Researcher: The target is a bacterial CULT domain-containing protein: MVYRIEVAGAHRHTFANPHGLVFQIGCFSEATGCRGTGPASDDFTWFSGYEWQVGVCARCGIHLGWRFISHRTSFFGLIVDRLRDTSLHPSQQP

The starting antibody Fv, numbered sequentially along each chain, is: VH: QVQLKESGPGILQPSQTLSLTCSFSGFSLTDADFGASWIRQPSGKGLEWLAHILYNDKKGYNPSLKSRLKISKDTSNNQVFLKITSVDTADTATYYCVQWQPLYWGQGTSVTVSS VL: DIVLTQSPGSLAVSLGQRATISCRASESLIRRGFIMLHWYQQKPGQPPKLLIYRVSKRKSGIPDRFSGSGSRTDFTLTINPVEADDVATYYCQQPNEDSETFGAGTKLEIK

Backbone model:
Amino acid sequence: MVYRIEVAGAHRHTFANPHGLVFQIGCFSEATGCRGTGPASDDFTWFSGYEWQVGVCARCGIHLGWRFISHRTSFFGLIVDRLRDTSLHPSQQP
Amino acid sequence: QVQLKESGPGILQPSQTLSLTCSFSGFSLTDADFGASWIRQPSGKGLEWLAHILYNDKKGYNPSLKSRLKISKDTSNNQVFLKITSVDTADTATYYCVQWQPLYWGQGTSVTVSS
Amino acid sequence: DIVLTQSPGSLAVSLGQRATISCRASESLIRRGFIMLHWYQQKPGQPPKLLIYRVSKRKSGIPDRFSGSGSRTDFTLTINPVEADDVATYYCQQPNEDSETFGAGTKLEIK
Repeated sequence: MVYRIEVAGAHRHTFANPHGLVFQIGCFSEATGCRGTGPASDDFTWFSGYEWQVGVCARCGIHLGWRFISHRTSFFGLIVDRLRDTSLHPSQQP
Repeated sequence: QVQLKESGPGILQPSQTLSLTCSFSGFSLTDADFGASWIRQPSGKGLEWLAHILYNDKKGYNPSLKSRLKISKDTSNNQVFLKITSVDTADTATYYCVQWQPLYWGQGTSVTVSS
Repeated sequence: DIVLTQSPGSLAVSLGQRATISCRASESLIRRGFIMLHWYQQKPGQPPKLLIYRVSKRKSGIPDRFSGSGSRTDFTLTINPVEADDVATYYCQQPNEDSETFGAGTKLEIK
């Protein structure tokens, strides 16, 4: 279960990691089946004011994206193509 | 929390193979796509990239040294390795391992090649 | 192979003045709309420390007197004003999926 949100003015963003690998991510307030793992860090962060930690599939450990954490809130930035390869789905809003 | 620790032989003789290990703690290699690099620095000189191993085992090597280098990883033991064959005195340096996500440099291990 | 040429190799700057360090790439660093060019500070006996990433973004905790700029092949690290703690060697770096390159370094001293 995932619930779509907008962060920094959009739901979808295109970003590059430190090695220049490009990801298209969607922003979600909740993502059942995705867990944050490892330490939080602001190194190379894509969202000002947020630390990130790696987000993985809770069942299989596959990399799904990142959990972004600030003092007030958190959200998941999930790699869109990897949602199609897993059981995670966009919001169930009618 | 994340710590990288390089280990190596300290001293070698020319023509031997240098084997380096980077051990990770506080982070599991099986939980994420990660990237790690080996970078060396001779005393008083600049940084020289040797090799990296990225997510999905994609590897890159410094072209001028490629025939002598082999990078690998062991995810079950949280380790990354570098081998450098046929060493000589020019390989004397401090060797660093670097993780990129999050960014973490090891403290380095000193290697001296002397006859 | 991408080559990064730093200039100058060393410079001496008075306290309170501006230091400017250049890094030139042998080819455009634009990849899929992004430029991965990073700047590091290294003091003796320590591993390098990240200052600036993706050309112009300061790592958290880095004072705003450090700034980065540039495009395509020509990049600049600016330190203004220079303080005594800034005595170090500075490196630019370009990583990508195939390889990584460091500049040869620029040693900053106070005159």

Modeller: All structures and outcomes here are computed predictions, not measurements.

Researcher: Take heavy D31→Y, heavy A32→Y and light E100→T. The aspartate meets target T37 and forms a salt bridge with R35, the alanine touches target V54, and the glutamate grazes target H19. Is predicted binding up, down or flat?

Modeller: Up, so this mutant becomes the parent sequence. Heavy Y31 covers target V54, V56 and H63. Heavy Y32 reaches target I79 and hydrogen-bonds to R82 and, through its backbone, H63. Heavy D33 shifts from target H63 and R82 to F23 and W66, while heavy W100 gains a hydrogen bond to target H19. The new rings probably bury more nonpolar surface.

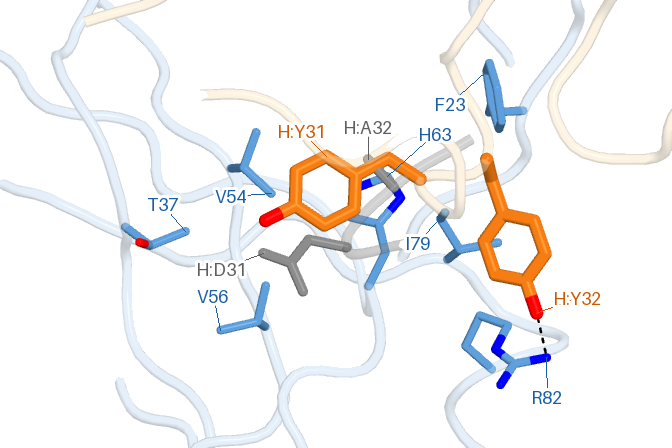
Heavy D31→Y and A32→Y, old side chains gray and new orange, with target V54, V56, H63 and R82 in blue. Throughout, dashed lines are the polar contacts of just the one model drawn; only those that persist from model to model count as bonds in the text.

Researcher: I only have budget for improvements. Does heavy Y31→Q with light R32→V and P95→F qualify? The tyrosine covers that valine patch; the light residues touch target V22 and H19, respectively.

Modeller: It doesn't; predicted binding falls sharply. Light V32 keeps its contact and light F95 adds target P18, but heavy Q31 only skims the patch, which may be too greasy for an amide.

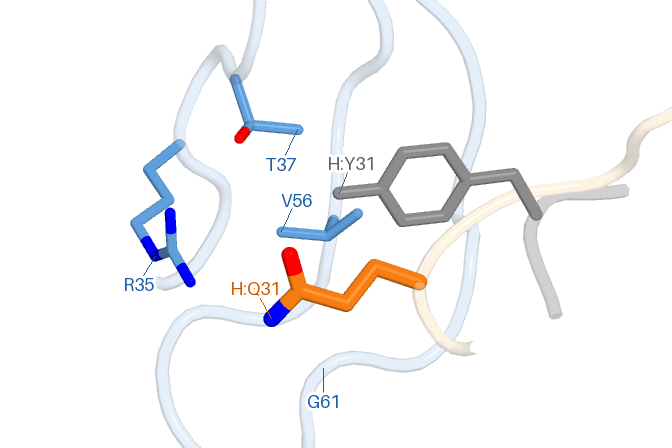
Heavy Y31→Q with target T37, V56 and G61.

Researcher: Is binding better with heavy Y31→M plus light H38→N and Y53→K? Besides the ring on the valines, that replaces a hydrogen bond to target P18's backbone and a contact with target F44.

Modeller: No, it is predicted to be far worse. No reliable binding arrangement emerges, so contacts cannot explain why.

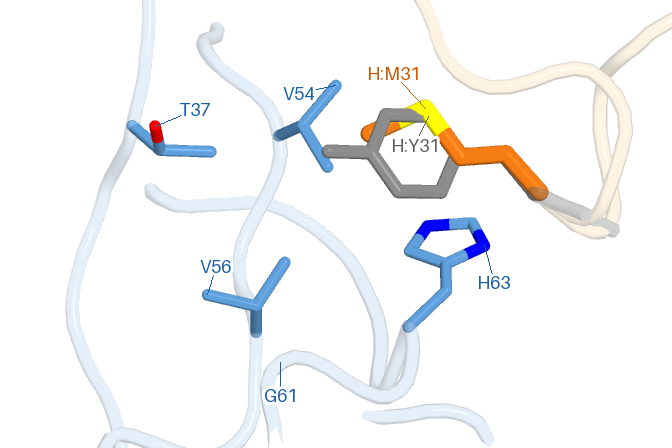
Heavy Y31→M, overlaid on the parent's pose, with target V54, V56 and H63.

Researcher: Do heavy F27→H, heavy L54→G and light Y53→H make the binder less effective? The originals, in order, brush target V54, touch L21 and touch F44.

Modeller: Yes, less effective in the model. Light H53 still meets target F44, but neither heavy replacement holds a steady contact, and heavy W100 loses target L21. Uncovering that leucine may be costly.

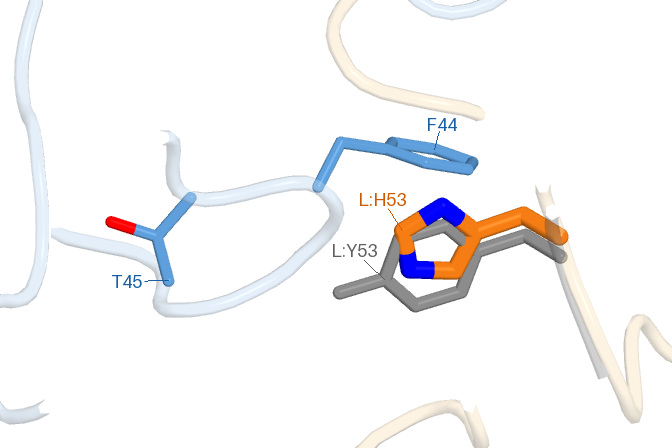
Light Y53→H with target F44 and T45.

Researcher: Would you keep or drop heavy W100→T and Q101→L with light Y53→L? The tryptophan holds target H19 and L21, the glutamine P18 and W52, and the tyrosine F44.

Modeller: Drop it; predicted binding suffers. Both leucines preserve the old contacts, but heavy T100 touches only target H19, without the hydrogen bond. Threonine seems too small to replace an indole.

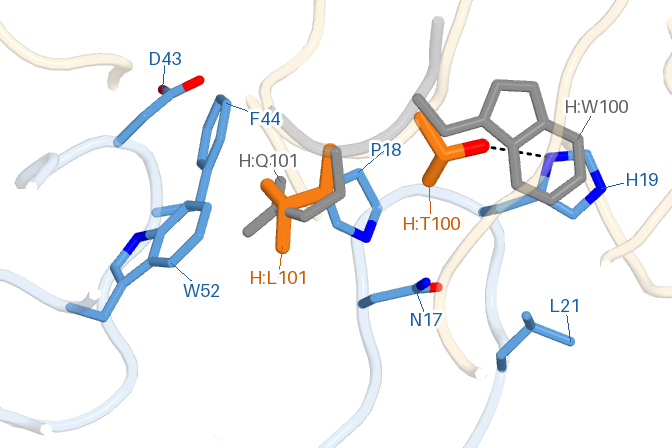
Heavy W100→T and Q101→L with target P18, H19, L21 and W52.

Researcher: Up, down or flat after heavy Y32→S, heavy Q101→L and light Y53→F? The first now meets target H63, I79 and R82, the second P18 and W52, the third F44.

Modeller: Down, by prediction. Heavy L101 adds target N17 and F44, and light F53 keeps its contact. Heavy S32 hydrogen-bonds to target H63 and R82 but misses I79, and heavy W100 loses target L21. The lost packing may outweigh the gains.

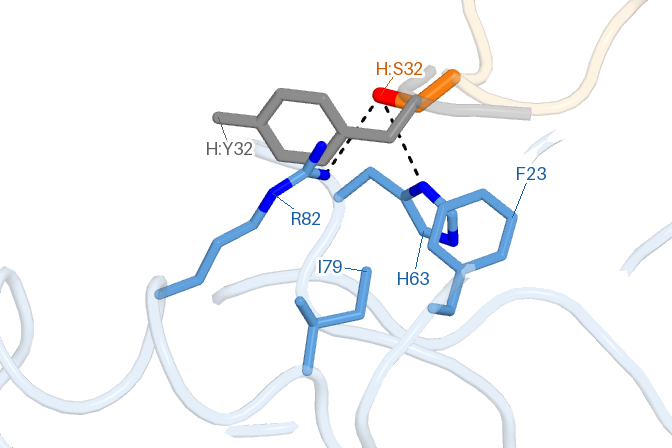
Heavy Y32→S with target H63, I79 and R82.

Researcher: Do light F34→M, K59→H and S60→H qualify for my budget? The phenylalanine spans target T14, F15 and A16, the lysine pairs with D43, and the serine hydrogen-bonds to D42.

Modeller: They don't; predicted binding is flat, so the parent sequence stays. Light M34 retains only target A16, while the histidines hydrogen-bond to and rest against the two aspartates, perhaps compensating.

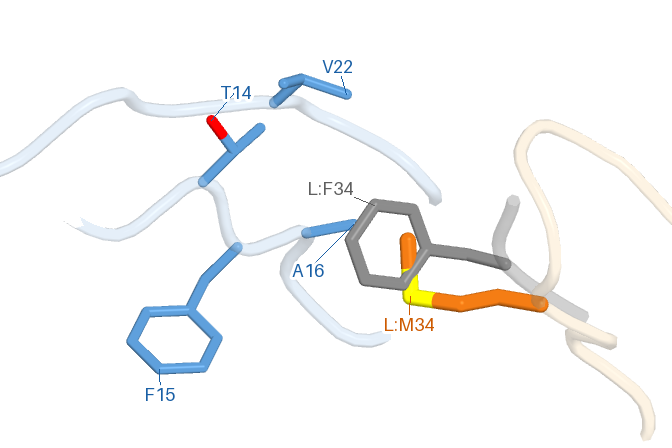
Light F34→M with target T14, F15 and A16.

Researcher: Is binding better with heavy Y31→L, D33→E and L103→Y? The tyrosine covers the valine patch, the aspartate touches target F23 and hydrogen-bonds to W66, and the leucine meets target F44.

Modeller: No, modelled binding is worse. Heavy Y103 keeps target F44, but heavy L31 and E33 hardly reach the target. Leucine probably covers the patch less well than a ring, and glutamate may be too long for the hydrogen bond.

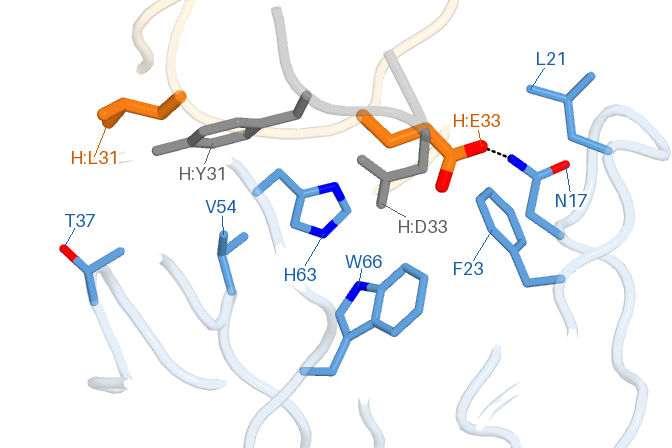
Heavy Y31→L and D33→E with target F23, V54, H63 and W66.

Researcher: Does heavy L54→V with light Y53→R and S60→G make it less effective? Their current target partners are L21, F44 and D42, respectively.

Modeller: Yes, predicted to be much less effective. Light R53 keeps target F44 and bonds to D42's backbone, but the smaller replacements largely lose contact. Heavy W100 also loses target L21 and its H19 bond, suggesting a looser fit there.

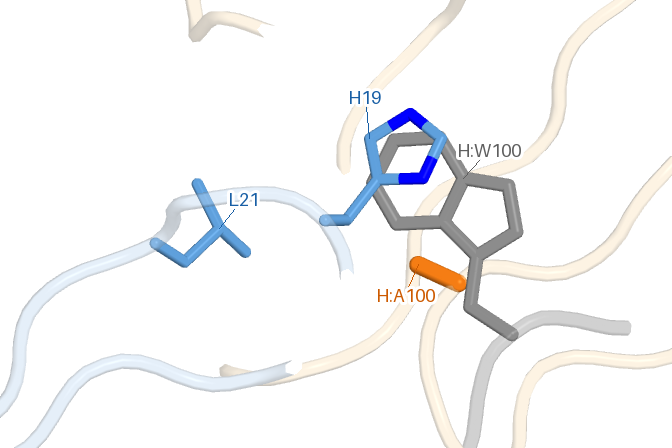
Heavy W100→A, the swap considered next, with target H19 and L21.

Researcher: Keep or drop heavy L54→W and W100→A with light N96→S? The leucine touches target L21, the tryptophan H19 and L21, and the asparagine grazes H19.

Modeller: Drop it; computed binding suffers. Heavy W54 reaches target H19 and L21, heavy A100 keeps only H19, and light S96 remains marginal. A tryptophan elsewhere apparently cannot replace heavy W100.

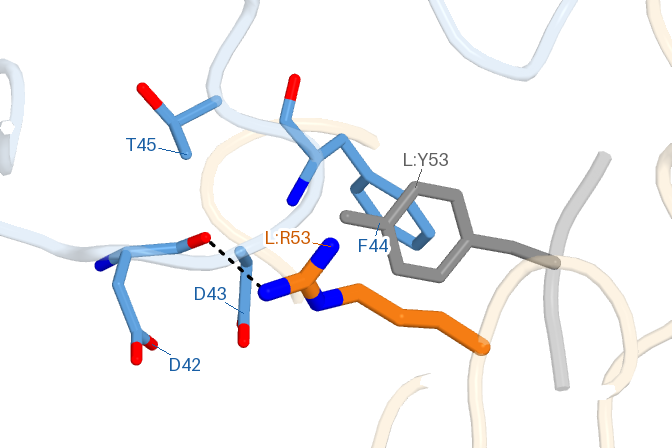
Light Y53→R, from the preceding mutant, with target D42, D43 and F44.

Researcher: Up, down or flat with heavy Y32→K plus light H38→I and Y53→H? The first sits against target H63, I79 and R82, the others against P18 and F44.

Modeller: Down, in the prediction. Heavy K32 brings positive charge near target R82, probably causing repulsion. Both light replacements touch target F44, but isoleucine cannot supply the hydrogen bond to target P18.

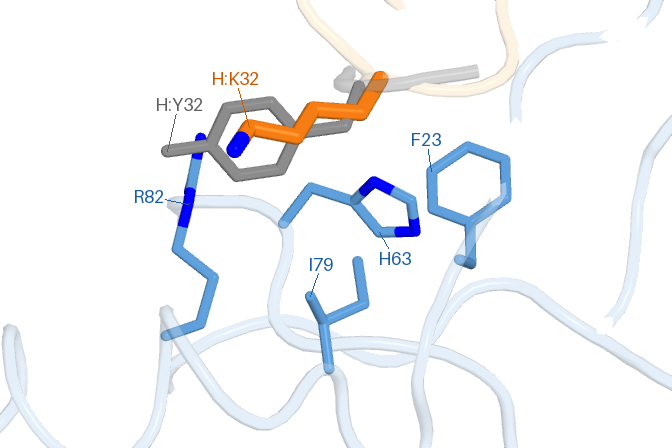
Heavy Y32→K with target F23, H63 and R82.

Researcher: Does heavy F27→T with light R32→Y and P95→R qualify as an improvement? The originals graze target V54, touch V22 and touch H19, respectively.

Modeller: It doesn't; predicted binding goes down. Heavy T27 has no stable contact, light Y32 keeps target V22, and light R95 hydrogen-bonds to target H19 and P18's backbone. The arginine may compete with heavy W100, which loses its bond to target H19 and its contact with L21.

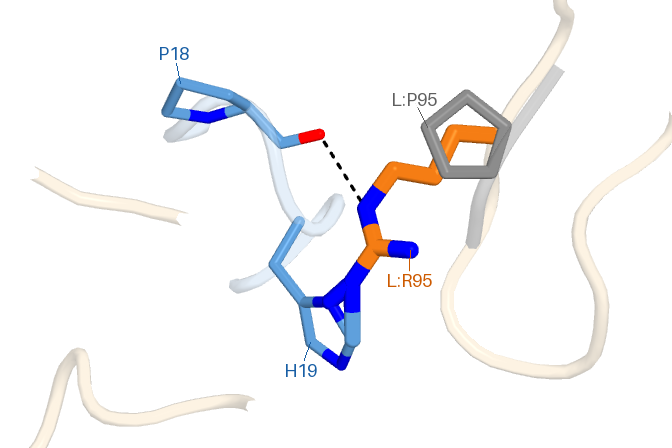
Light P95→R with target P18 and H19.

Researcher: Is binding better with light M36→V, H38→Y and Y53→D? The methionine spans target A16, P18 and G20, the histidine bonds to P18, and the tyrosine meets F44.

Modeller: No, far worse in the model. Light V36 reaches only target P18, light Y38 trades the backbone bond for contact with target H19, and light D53 puts charge against target F44. Each could contribute.

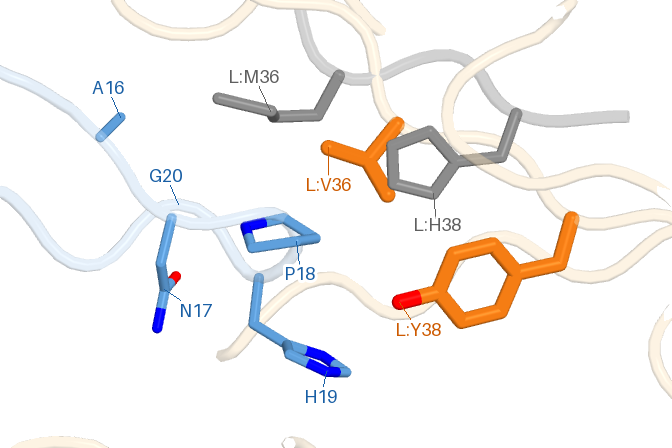
Light M36→V and H38→Y with target A16, P18, H19 and G20.

Researcher: Do heavy Y31→F, Y32→M and P102→R make it less effective? The tyrosines cover target V54, V56, H63, I79 and R82; the proline rests on target W52.

Modeller: No, it is predicted to be more effective, and becomes the parent sequence. Heavy F31 keeps the valine patch, and heavy M32 keeps target R82 and the backbone bond to H63. Heavy R102 adds hydrogen bonds to target S41 and the backbones of P39 and W52, a plausible source of the gain, though no mutant isolates it. Heavy W100's bond to target H19 disappears, so it seems dispensable.

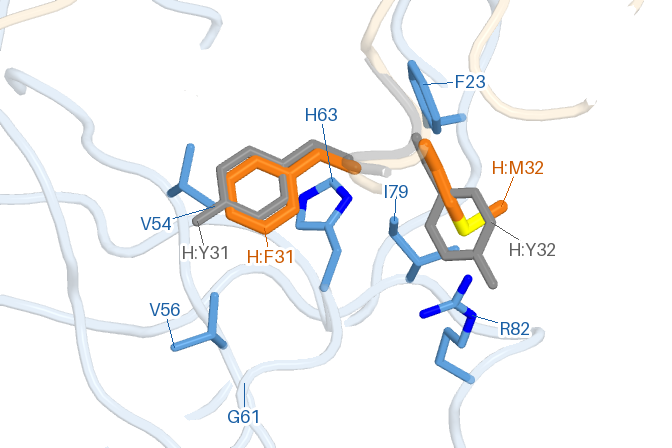
Heavy Y31→F and Y32→M with target V54, V56, H63 and R82.

Researcher: Keep or drop heavy F31→I and R102→I with light S60→N? The heavy pair makes the contacts just described, while the serine now only brushes target D42 and D43.

Modeller: Drop it; predicted binding suffers badly. Light N60 bonds to target D42, but heavy I31 merely skims the valines, heavy I102 touches target W52 without hydrogen bonds, and heavy M32 loses its hold. Two anchors probably weaken together.

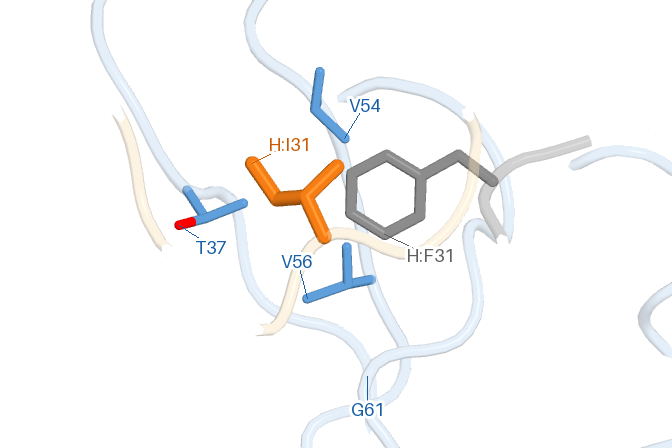
Heavy F31→I with target V54, V56 and G61.

Researcher: Up, down or flat after heavy L103→P with light F34→L and Y53→I? The leucine touches target P18 and F44, the phenylalanine T14 through A16 plus V22, and the tyrosine F44.

Modeller: Sharply down, by prediction. Light I53 keeps target F44, but heavy P103 loses steady contact and light L34 just grazes target A16. Lost nonpolar coverage is the likely cause.

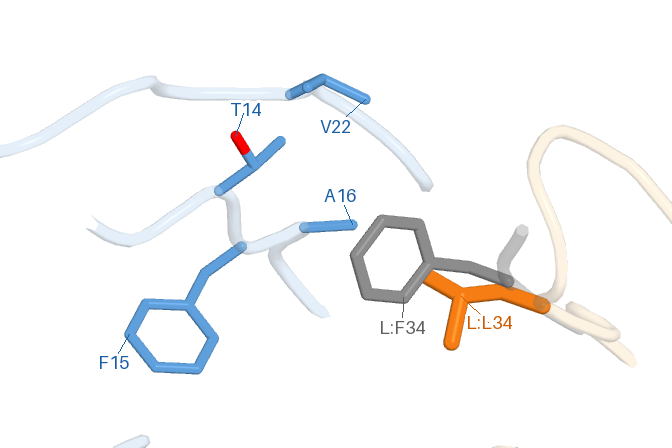
Light F34→L with target T14, F15, A16 and V22.

Researcher: Which design is best overall?

Modeller: The one carrying heavy D31→F, A32→M and P102→R with light E100→T. It is predicted to bind far better than the start, with moderate confidence in its interface: VH: QVQLKESGPGILQPSQTLSLTCSFSGFSLTFMDFGASWIRQPSGKGLEWLAHILYNDKKGYNPSLKSRLKISKDTSNNQVFLKITSVDTADTATYYCVQWQRLYWGQGTSVTVSS VL: DIVLTQSPGSLAVSLGQRATISCRASESLIRRGFIMLHWYQQKPGQPPKLLIYRVSKRKSGIPDRFSGSGSRTDFTLTINPVEADDVATYYCQQPNEDSTTFGAGTKLEIK

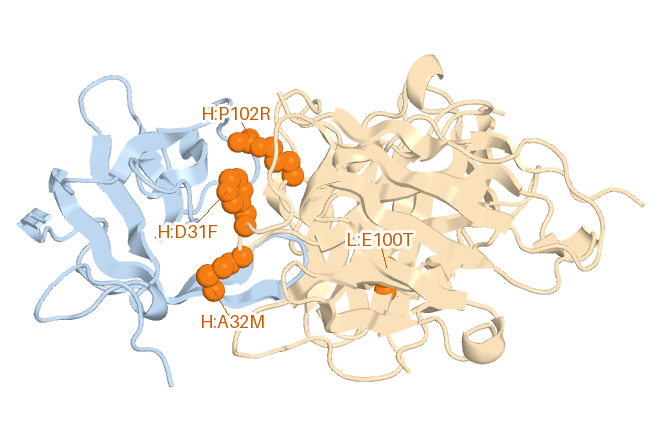
The final complex, target pale blue and binder pale orange, with side chains changed from the start as orange spheres.

Researcher: What does this target want from a binder?

Modeller: The predictions favor an aromatic ring at heavy 31 over target V54 and V56, a large uncharged residue at heavy 32 beside target R82, and aspartate at heavy 33 by target W66. They also favor heavy W100 across target H19 and L21, and heavy R102 bonding to target P39, S41 and W52. Light F34, M36 and H38 hold the target stretch from T14 to V22, while heavy L103 and light Y53 meet target F44.

Because swaps come in groups, individual roles remain inferences. Still, the predictions argue against shrinking the large contact residues, putting positive charge beside target R82, or replacing light Y53, since every mutant lacking it fares worse.